Recognition of a Flammeovirga DUF4286 protein by a nanobody

The target is a DUF4286 domain-containing protein from Flammeovirga. Its site comprises one face of a helix, a neighbouring strand and the loop between them.

Target sequence: MIIYNISFHVDDEVLSTWKEWMKTYFIPEVTNTKCFKSHKLMKLLSEKAEATGSNFALMLDVESLSNADRFMRQHEQSLHIQLKQKFGEKVSQFRSVLREETI

Starting nanobody, the initial lead: QVQLQESGGGLVQAGGSLRLSCAASGYISSIDTTGWYRQAPGKEREFVAAIGSRGETYYADSVKGRFTISRDNAKNTVYLQMNSLKPEDTAVYYCAADDNTWSYTTYWGQGTQVTVSS

Folding the sequences together gives this model.
């Protein structure tokens, strides 16, 4: 199993707006690329009380590294700039690609 | 690292024009997108415009039709042509570049003042 992960740090003042934008725009745009089989939005439950904002992971199930590469080359730049256009510095993102390890 | 140097700011009357430049140096092959933000006194820094590596352009609604972002790859320089300037465009303008790493590291210039008098 391959997961394309997009992590977000979201300032408290934009959290409600960001959740609605994720629901009505970002996630639909990602799924419409047809690069992914499924998605799940997960909230990070932090142990550090002094942390500000909220952290989320959008976990995208990918059939192949080829589909992940297609998303990165064809769609990701536009979506990243639109995040910055909408939220500026109040939301930041980080990416990773993960493969399931069998132990 | 990436270094960014803005130039072209100044004082202009309403309705006038300015062209901002952002020259990039350092590890410039890592740059994914370059854009402009602005910060007026007492306000938060806001997005103005960006240009992607394939030349796609993005604008804030408040500047669409008046501002044009462009790039000269030979000079590693991004331009912001600002036409029909209004007093509300008065701000410090910052160049910002995001790299193509997994964290989207953002590099900032030091800013250039634009003042639009009525």
């Amino acid at each position: 199993m391959i997961i394309y992960n997009i992590s977000f740090h979201v300032d408290d003042e934009v959290l409600s707006t960001w959740k609605e934008w994720m629901k009505t725009y970002f996630i639909p745009e990602v799924t419409n690329t047809k690069c992914f089989k499924s998605h799940k939005l997960m909230k990070l439950l932090s142990e550090k009380a002094e942390a500000t904002g909220s952290n989320f992971a959008l976990m995208l199930d990918v059939e192949s590294l080829s589909n992940a590469d297609r998303f990165m080359r064809q769609h990701e730049q536009s979506l990243h700039i639109q995040l910055k256009q909408k939220f500026g510095e109040k939301v930041s993102q980080f990416r990773s690609v993960l493969r399931e390890e069998t132990i | 690292q990436v270094q960014l140097q803005e130039s072209g700011g100044g004082l202009v009357q309403a309705g006038g024009s300015l062209r901002l430049s952002c020259a990039a140096s350092g590890y410039i092959s890592s740059i994914d997108t370059t854009g402009w933000y602005r910060q007026a006194p007492g306000k938060e820094r806001e997005f103005v415009a960006a240009i992607g590596s394939r030349g796609e352009t993005y604008y804030a609604d408040s500047v669409k039709g008046r501002f044009t972002i462009s790039r000269d790859n030979a000079k590693n320089t991004v331009y912001l042509q600002m036409n029909s300037l209004k007093p509300e465009d008065t701000a410090v303008y910052y160049c910002a570049a995001d790299d193509n790493t997994w964290s989207y590291t953002t590099y900032w210039g030091q800013g250039t003042q634009v003042t639009v008098s009525s």

Numbering is sequential along each chain and follows no antibody scheme. The target's helix presents Glu76 to Gln85, and its strand presents Gln93 to Arg95. All replacements are in the nanobody. The structures and effects described here are computational, and a prediction rather than an assay decides each outcome.

The first step is Asp98Tyr, for which the model reports greatly impaired binding. In the lead, this CDR3 aspartate lies against the target's His80 and forms a salt bridge with its Lys84. Tyrosine removes the charge and adds bulk, either of which might explain why no reliable complex emerges. Asp98 stays.

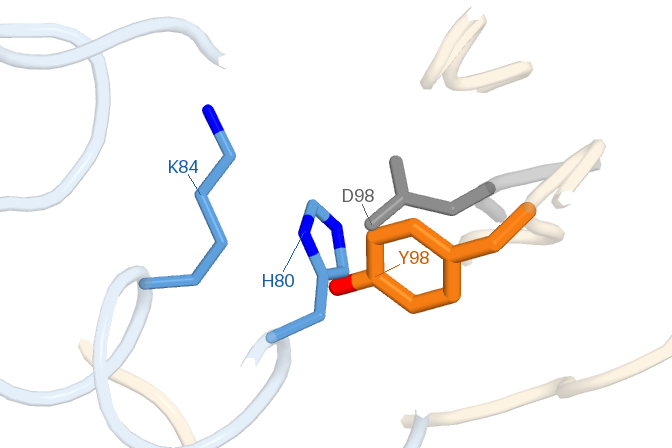
Asp98Tyr beside the target's His80 and Lys84, with the old side chain in gray, the new one in orange and target residues in blue. These views use one predicted model apiece and draw its polar contacts as dashes; the discussion ignores those that don't recur across predictions.

Given Glu56Val in CDR2, the model expects essentially unaltered binding. Glutamate only grazes the target's Gln77, and valine only grazes its Ile81. Although the nanobody's Arg54 and Tyr58 gain hydrogen bonds, position 56 itself seems peripheral, and the lead is unchanged.

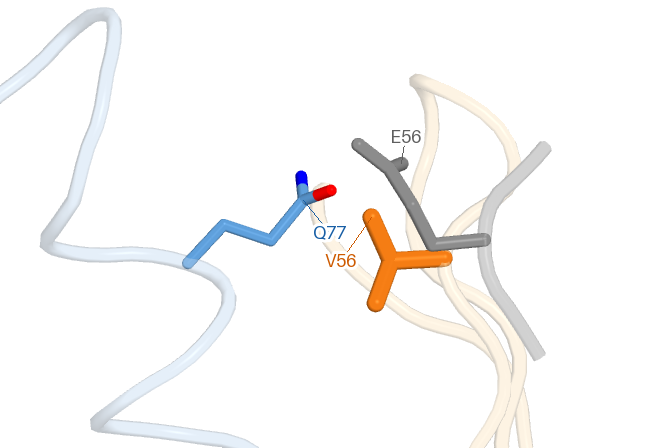
Glu56Val near the target's Gln77.

With Asp32Glu and Glu56Ser together, predicted binding stays put. The longer acid in CDR1 forms a salt bridge with the target's Arg95, but it loses the side-chain hydrogen bond to Gln77 and approaches the like-charged Glu76. These effects may cancel, while Ser56 makes no lasting contact. Neither replacement is kept.

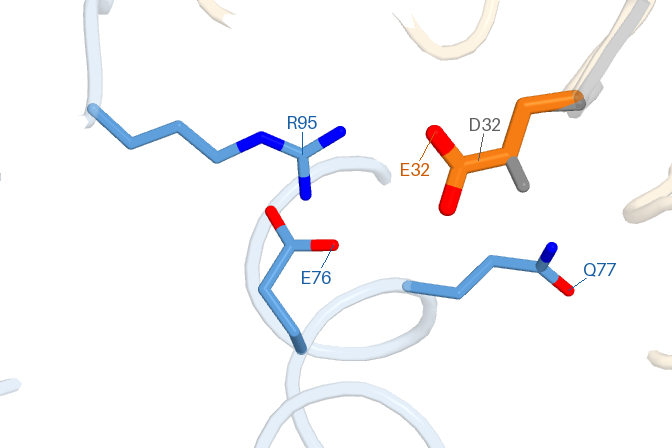
Asp32Glu with the target's Glu76, Gln77 and Arg95.

Should Gly52Thr and Ser53Asn be made in CDR2, recognition is predicted to deteriorate. Thr52 presses on the target's Gln77, which glycine hardly reaches. Asn53 still hydrogen-bonds to that glutamine but lacks the backbone bond that serine makes. The loop may be crowded, though the two effects cannot be separated, and both are discarded.

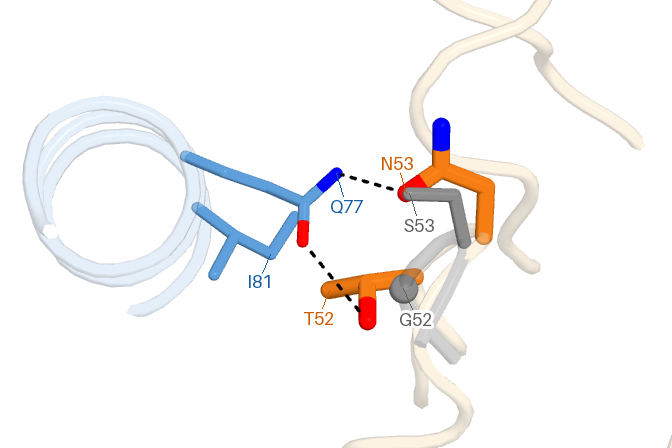
Gly52Thr and Ser53Asn near the target's Gln77 and Ile81.

According to the prediction, the variant with Asp98Glu and Ser103Pro binds far worse than the current lead. The first lengthens the acid facing the target's Lys84, and the second constrains the CDR3 backbone beside its Gln93 and Phe94. No dependable structure results, so this step cannot assign the loss to either. The pair is dropped.

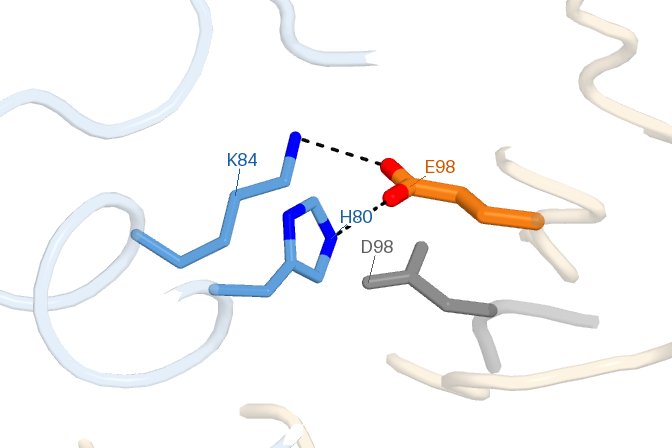
Asp98Glu beside the target's His80 and Lys84.

For Thr33Val with Trp102Ser, the model reports improved binding. In CDR1, valine keeps threonine's contact with the target's Ile81, a suitably nonpolar partner, and gives up Gln77. In CDR3, tryptophan spreads over the target's Met72 and Arg95 to Val97. Serine instead settles against Phe94 and Arg95, keeping the main-chain pairing with Arg95 and adding a hydrogen bond to its backbone. A small polar residue may fit this strand edge better, but neither replacement can be credited alone. The double variant becomes the current lead.

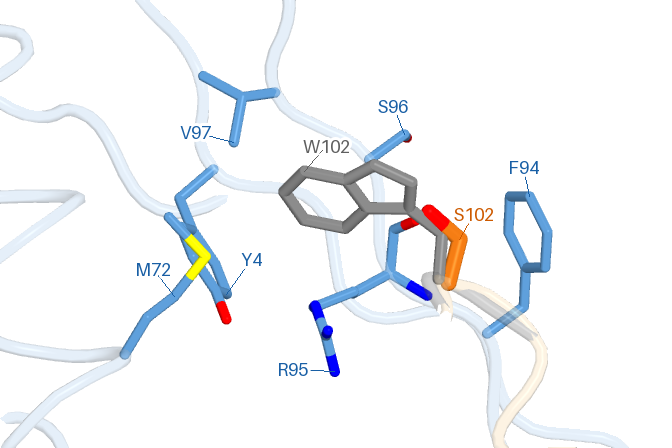
Trp102Ser among the target's Met72, Phe94, Arg95, Ser96 and Val97.

Given Ser103Pro alone, the model expects sharply diminished binding. Ser103 now rests on the target's Phe94, immediately after the residues that bond to Arg95. Proline has no amide hydrogen and restricts the backbone, so it plausibly distorts this segment, although there is no trustworthy complex to inspect. It could also account for the earlier loss alongside Asp98Glu. Serine remains.

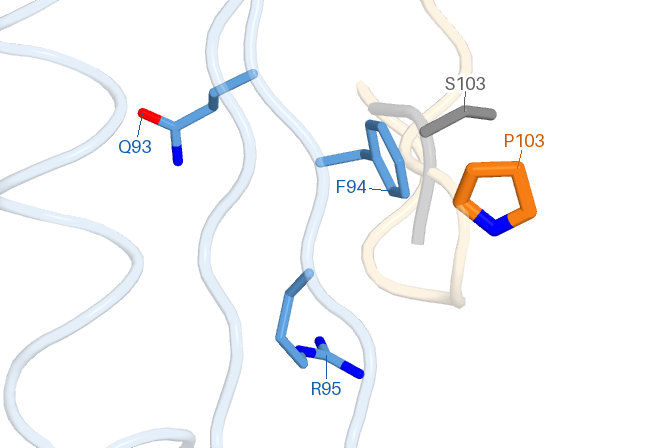
Ser103Pro near the target's Gln93, Phe94 and Arg95.

With Gly52Leu, predicted binding goes down. Leucine reaches the target's Gln77, Ser78 and Ile81, but the nanobody's Asp32 loses its backbone bond to Gln77 and its Phe47 leaves the target's Lys84. The added bulk appears to shift the helix contacts at the expense of existing ones, and glycine is retained.

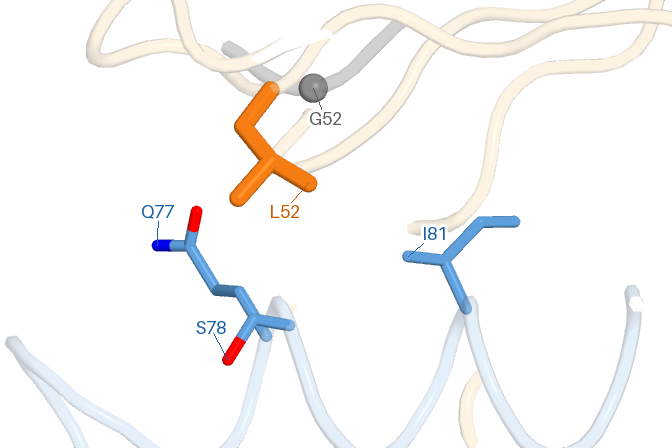
Gly52Leu against the target's Gln77, Ser78 and Ile81.

Should Asn100Leu be made in CDR3, recognition is expected to deteriorate. Leucine maintains a backbone bond to the target's Arg95 and adds packing against Glu76 and His80. However, the nanobody's Asp98 loses its salt bridge to Lys84, and its Asp32 loses a hydrogen bond to Gln77. Nonpolar contact with these polar residues seems poor compensation, so Asn100 stays.

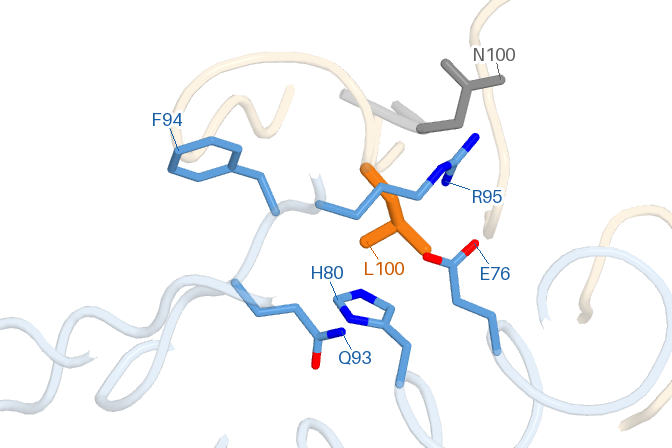
Asn100Leu near the target's Glu76, His80 and Arg95, with the old binder laid onto the new pose.

According to the prediction, the Arg54Asn variant binds better than the current lead. The long CDR2 arginine by now only brushes the target's Arg73 and Gln77. Asparagine hydrogen-bonds to Gln77 through both backbone and side chain, and it removes a positive charge near Arg73. Either feature could help, and the replacement is carried forward.

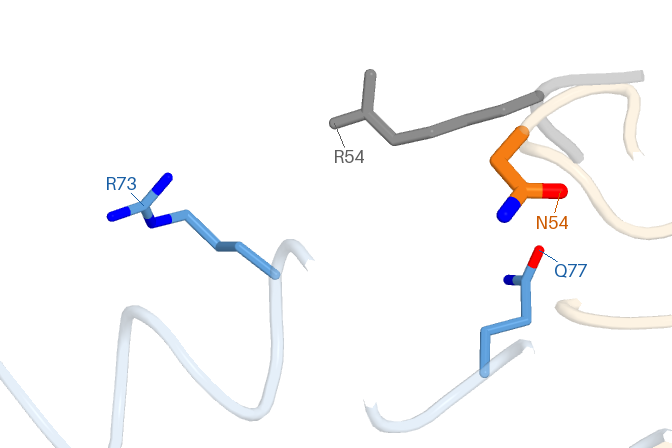
Arg54Asn with the target's Arg73 and Gln77.

For Gly52His with Tyr58Ser, the model reports severely impaired binding. Histidine puts a ring where leucine was already unfavorable. Serine removes the CDR2 tyrosine that lies across the target's Ile81, Gln82 and Gln85 and hydrogen-bonds to its Ser78. Both could be costly, but the model finds no convincing arrangement to examine, and the lead stands.

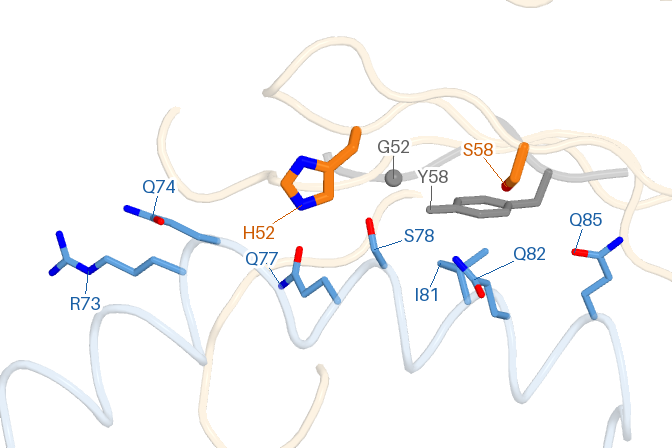
Tyr58Ser and Gly52His along the target's Gln77, Ser78, Ile81, Gln82 and Gln85.

Given Val33Ile and Asn100Glu, the model expects much diminished binding. Isoleucine keeps the contact with the target's Ile81 and extends to Gln77. Glu100, despite its complementary charge, scarcely meets the target's Arg95, and the backbone bond made by asparagine disappears. The nanobody's Ser53 also loses its backbone bond to Gln77. Those lost bonds may explain the decline, though neither replacement is isolated. Both are set aside.

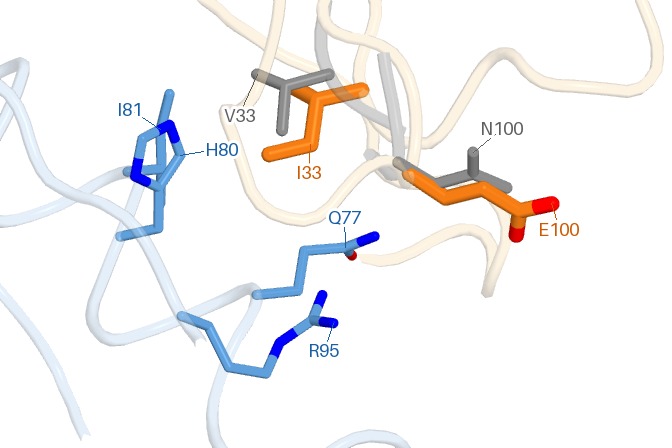
Val33Ile and Asn100Glu near the target's Gln77, His80, Ile81 and Arg95.

With Tyr58His, predicted binding goes down. The smaller ring still covers the target's Ile81 and Gln82, but loses both the contact with Gln85 and the hydrogen bond to Ser78. Aromatic character alone is apparently insufficient without tyrosine's reach, and Tyr58 is kept.

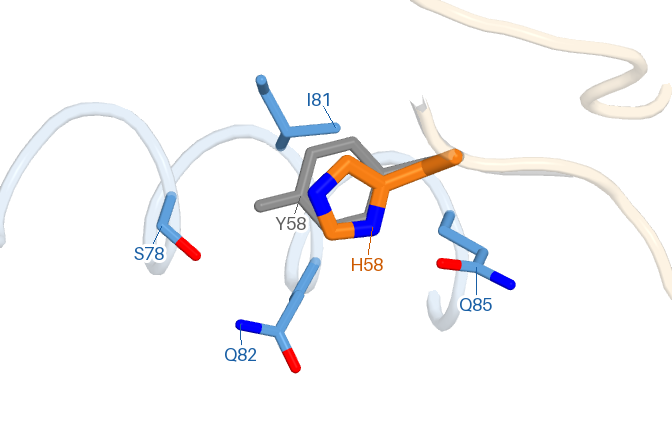
Tyr58His beside the target's Ser78, Ile81, Gln82 and Gln85.

Should Tyr58Asn be made, recognition is predicted to deteriorate markedly. Asparagine touches the target's Ile81 and Gln85 but gives up Gln82 and the bond to Ser78. Its larger penalty relative to histidine suggests that a broad ring surface matters on this helix. The lead again keeps tyrosine.

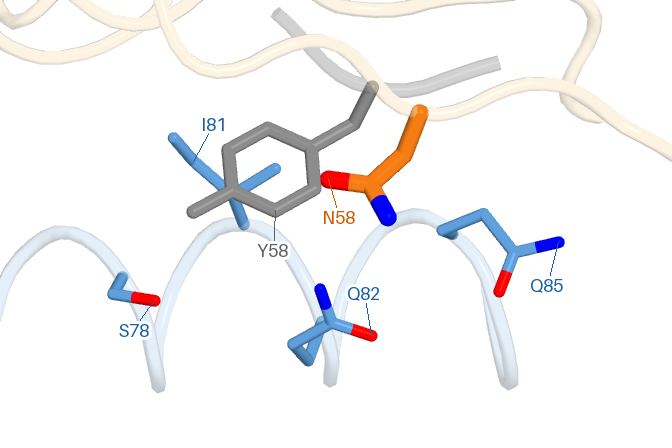
Tyr58Asn beside the target's Ser78, Ile81, Gln82 and Gln85.

According to the prediction, the variant with Asp98Glu alone binds better than the current lead. Glutamate preserves the salt bridge to the target's Lys84 and the hydrogen bond to His80, and its extra methylene probably supplies the added packing on that histidine. The nanobody's Tyr104 gains a hydrogen bond to the target's Gln93, while its Asn54 loses the side-chain bond to Gln77. This variant becomes the current lead, and the result further implicates proline in the earlier pairing.

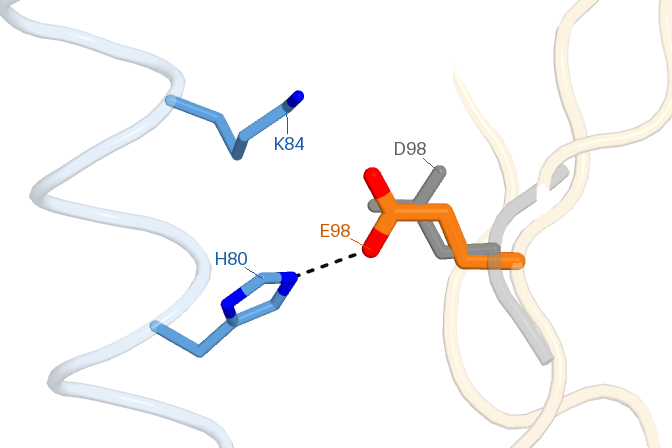
Asp98Glu with the target's His80 and Lys84.

For Tyr58Asn with Asn100Leu, the model reports greatly impaired binding. Asn58 hydrogen-bonds to the target's Gln82 instead of Ser78, and Leu100 leans on its His80. The nanobody's Asp32 trades its hydrogen bonds to Gln77 for a salt bridge with Arg95. Each replacement was unfavorable alone in an earlier lead, and these new contacts do not rescue the pair, which is discarded.

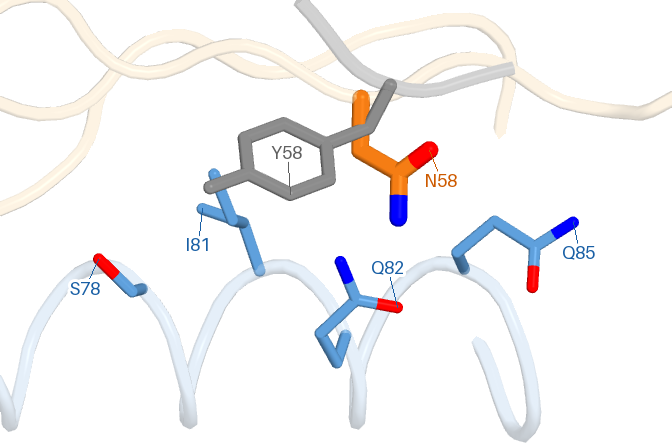
Tyr58Asn near the target's Ser78, Ile81, Gln82 and Gln85.

Given Ser103Pro in the lead that now carries Glu98, the model expects drastically diminished binding. Serine lies against the target's Phe94, whereas proline once more yields no credible complex. The recurrence suggests a backbone requirement that the intervening changes do not relax. Ser103 stays.

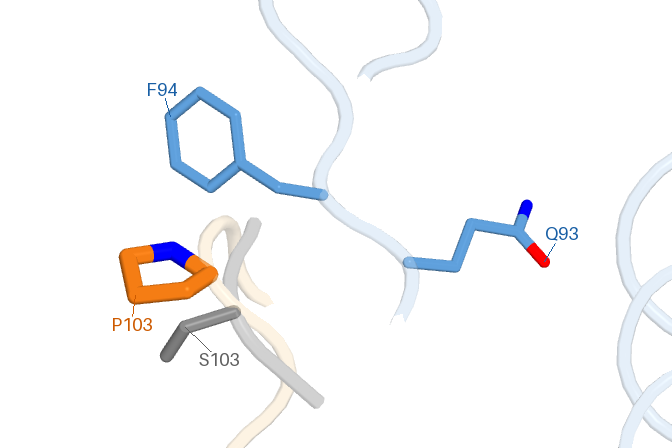
Ser103Pro beside the target's Gln93 and Phe94.

With Thr101Ser in CDR3, predicted binding stays about level. Both residues hydrogen-bond to the target's Arg95 through their backbone, so threonine's methyl group seems dispensable. The lead is unchanged.

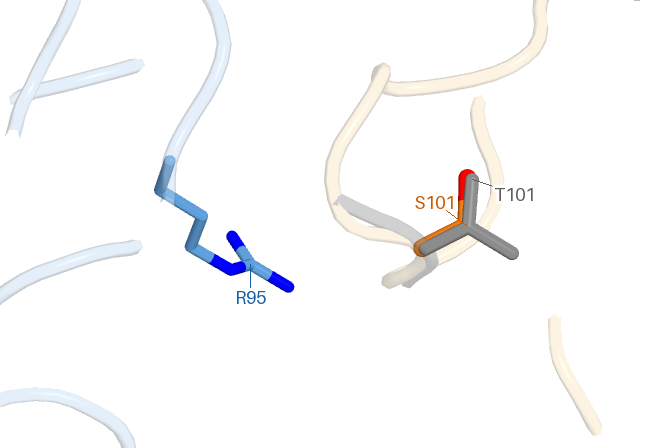
Thr101Ser next to the target's Arg95.

The best design overall carries Thr33Val, Arg54Asn, Asp98Glu and Trp102Ser. It is predicted to bind far better than the starting nanobody, and the model is confident in its interface.

Final nanobody: QVQLQESGGGLVQAGGSLRLSCAASGYISSIDVTGWYRQAPGKEREFVAAIGSNGETYYADSVKGRFTISRDNAKNTVYLQMNSLKPEDTAVYYCAAEDNTSSYTTYWGQGTQVTVSS

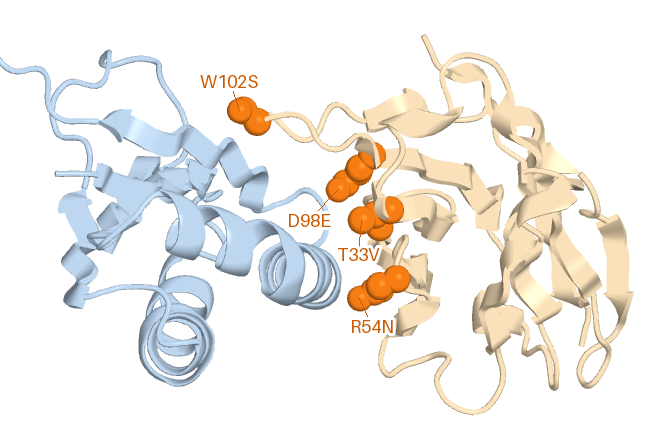
The whole final complex, with the target in pale blue, the binder in pale orange and side chains that differ from the start as orange spheres.

Along the target's helix, the predictions favor compact hydrogen-bonding residues around Gln77, supplied by the nanobody's Asp32, Ser53 and Asn54, with glycine at 52. They favor tyrosine at 58 to span the target's Ser78 to Gln85, and an acid at 98, preferably glutamate, to engage its His80 and Lys84. Along the strand, they favor an intact CDR3 backbone from Asn100 to Ser103 beside the target's Phe94 and Arg95. Valine at 33 and serine at 102 are supported only as a pair, while positions 56 and 101 tolerate the alternatives tried. The nanobody's Tyr104, its Phe47 and the framework salt bridges to the target's Glu89 and Lys90 also contribute contacts, but are untested. The predictions argue against bulk at 52, smaller residues at 58, tyrosine at 98, leucine at 100 and proline at 103.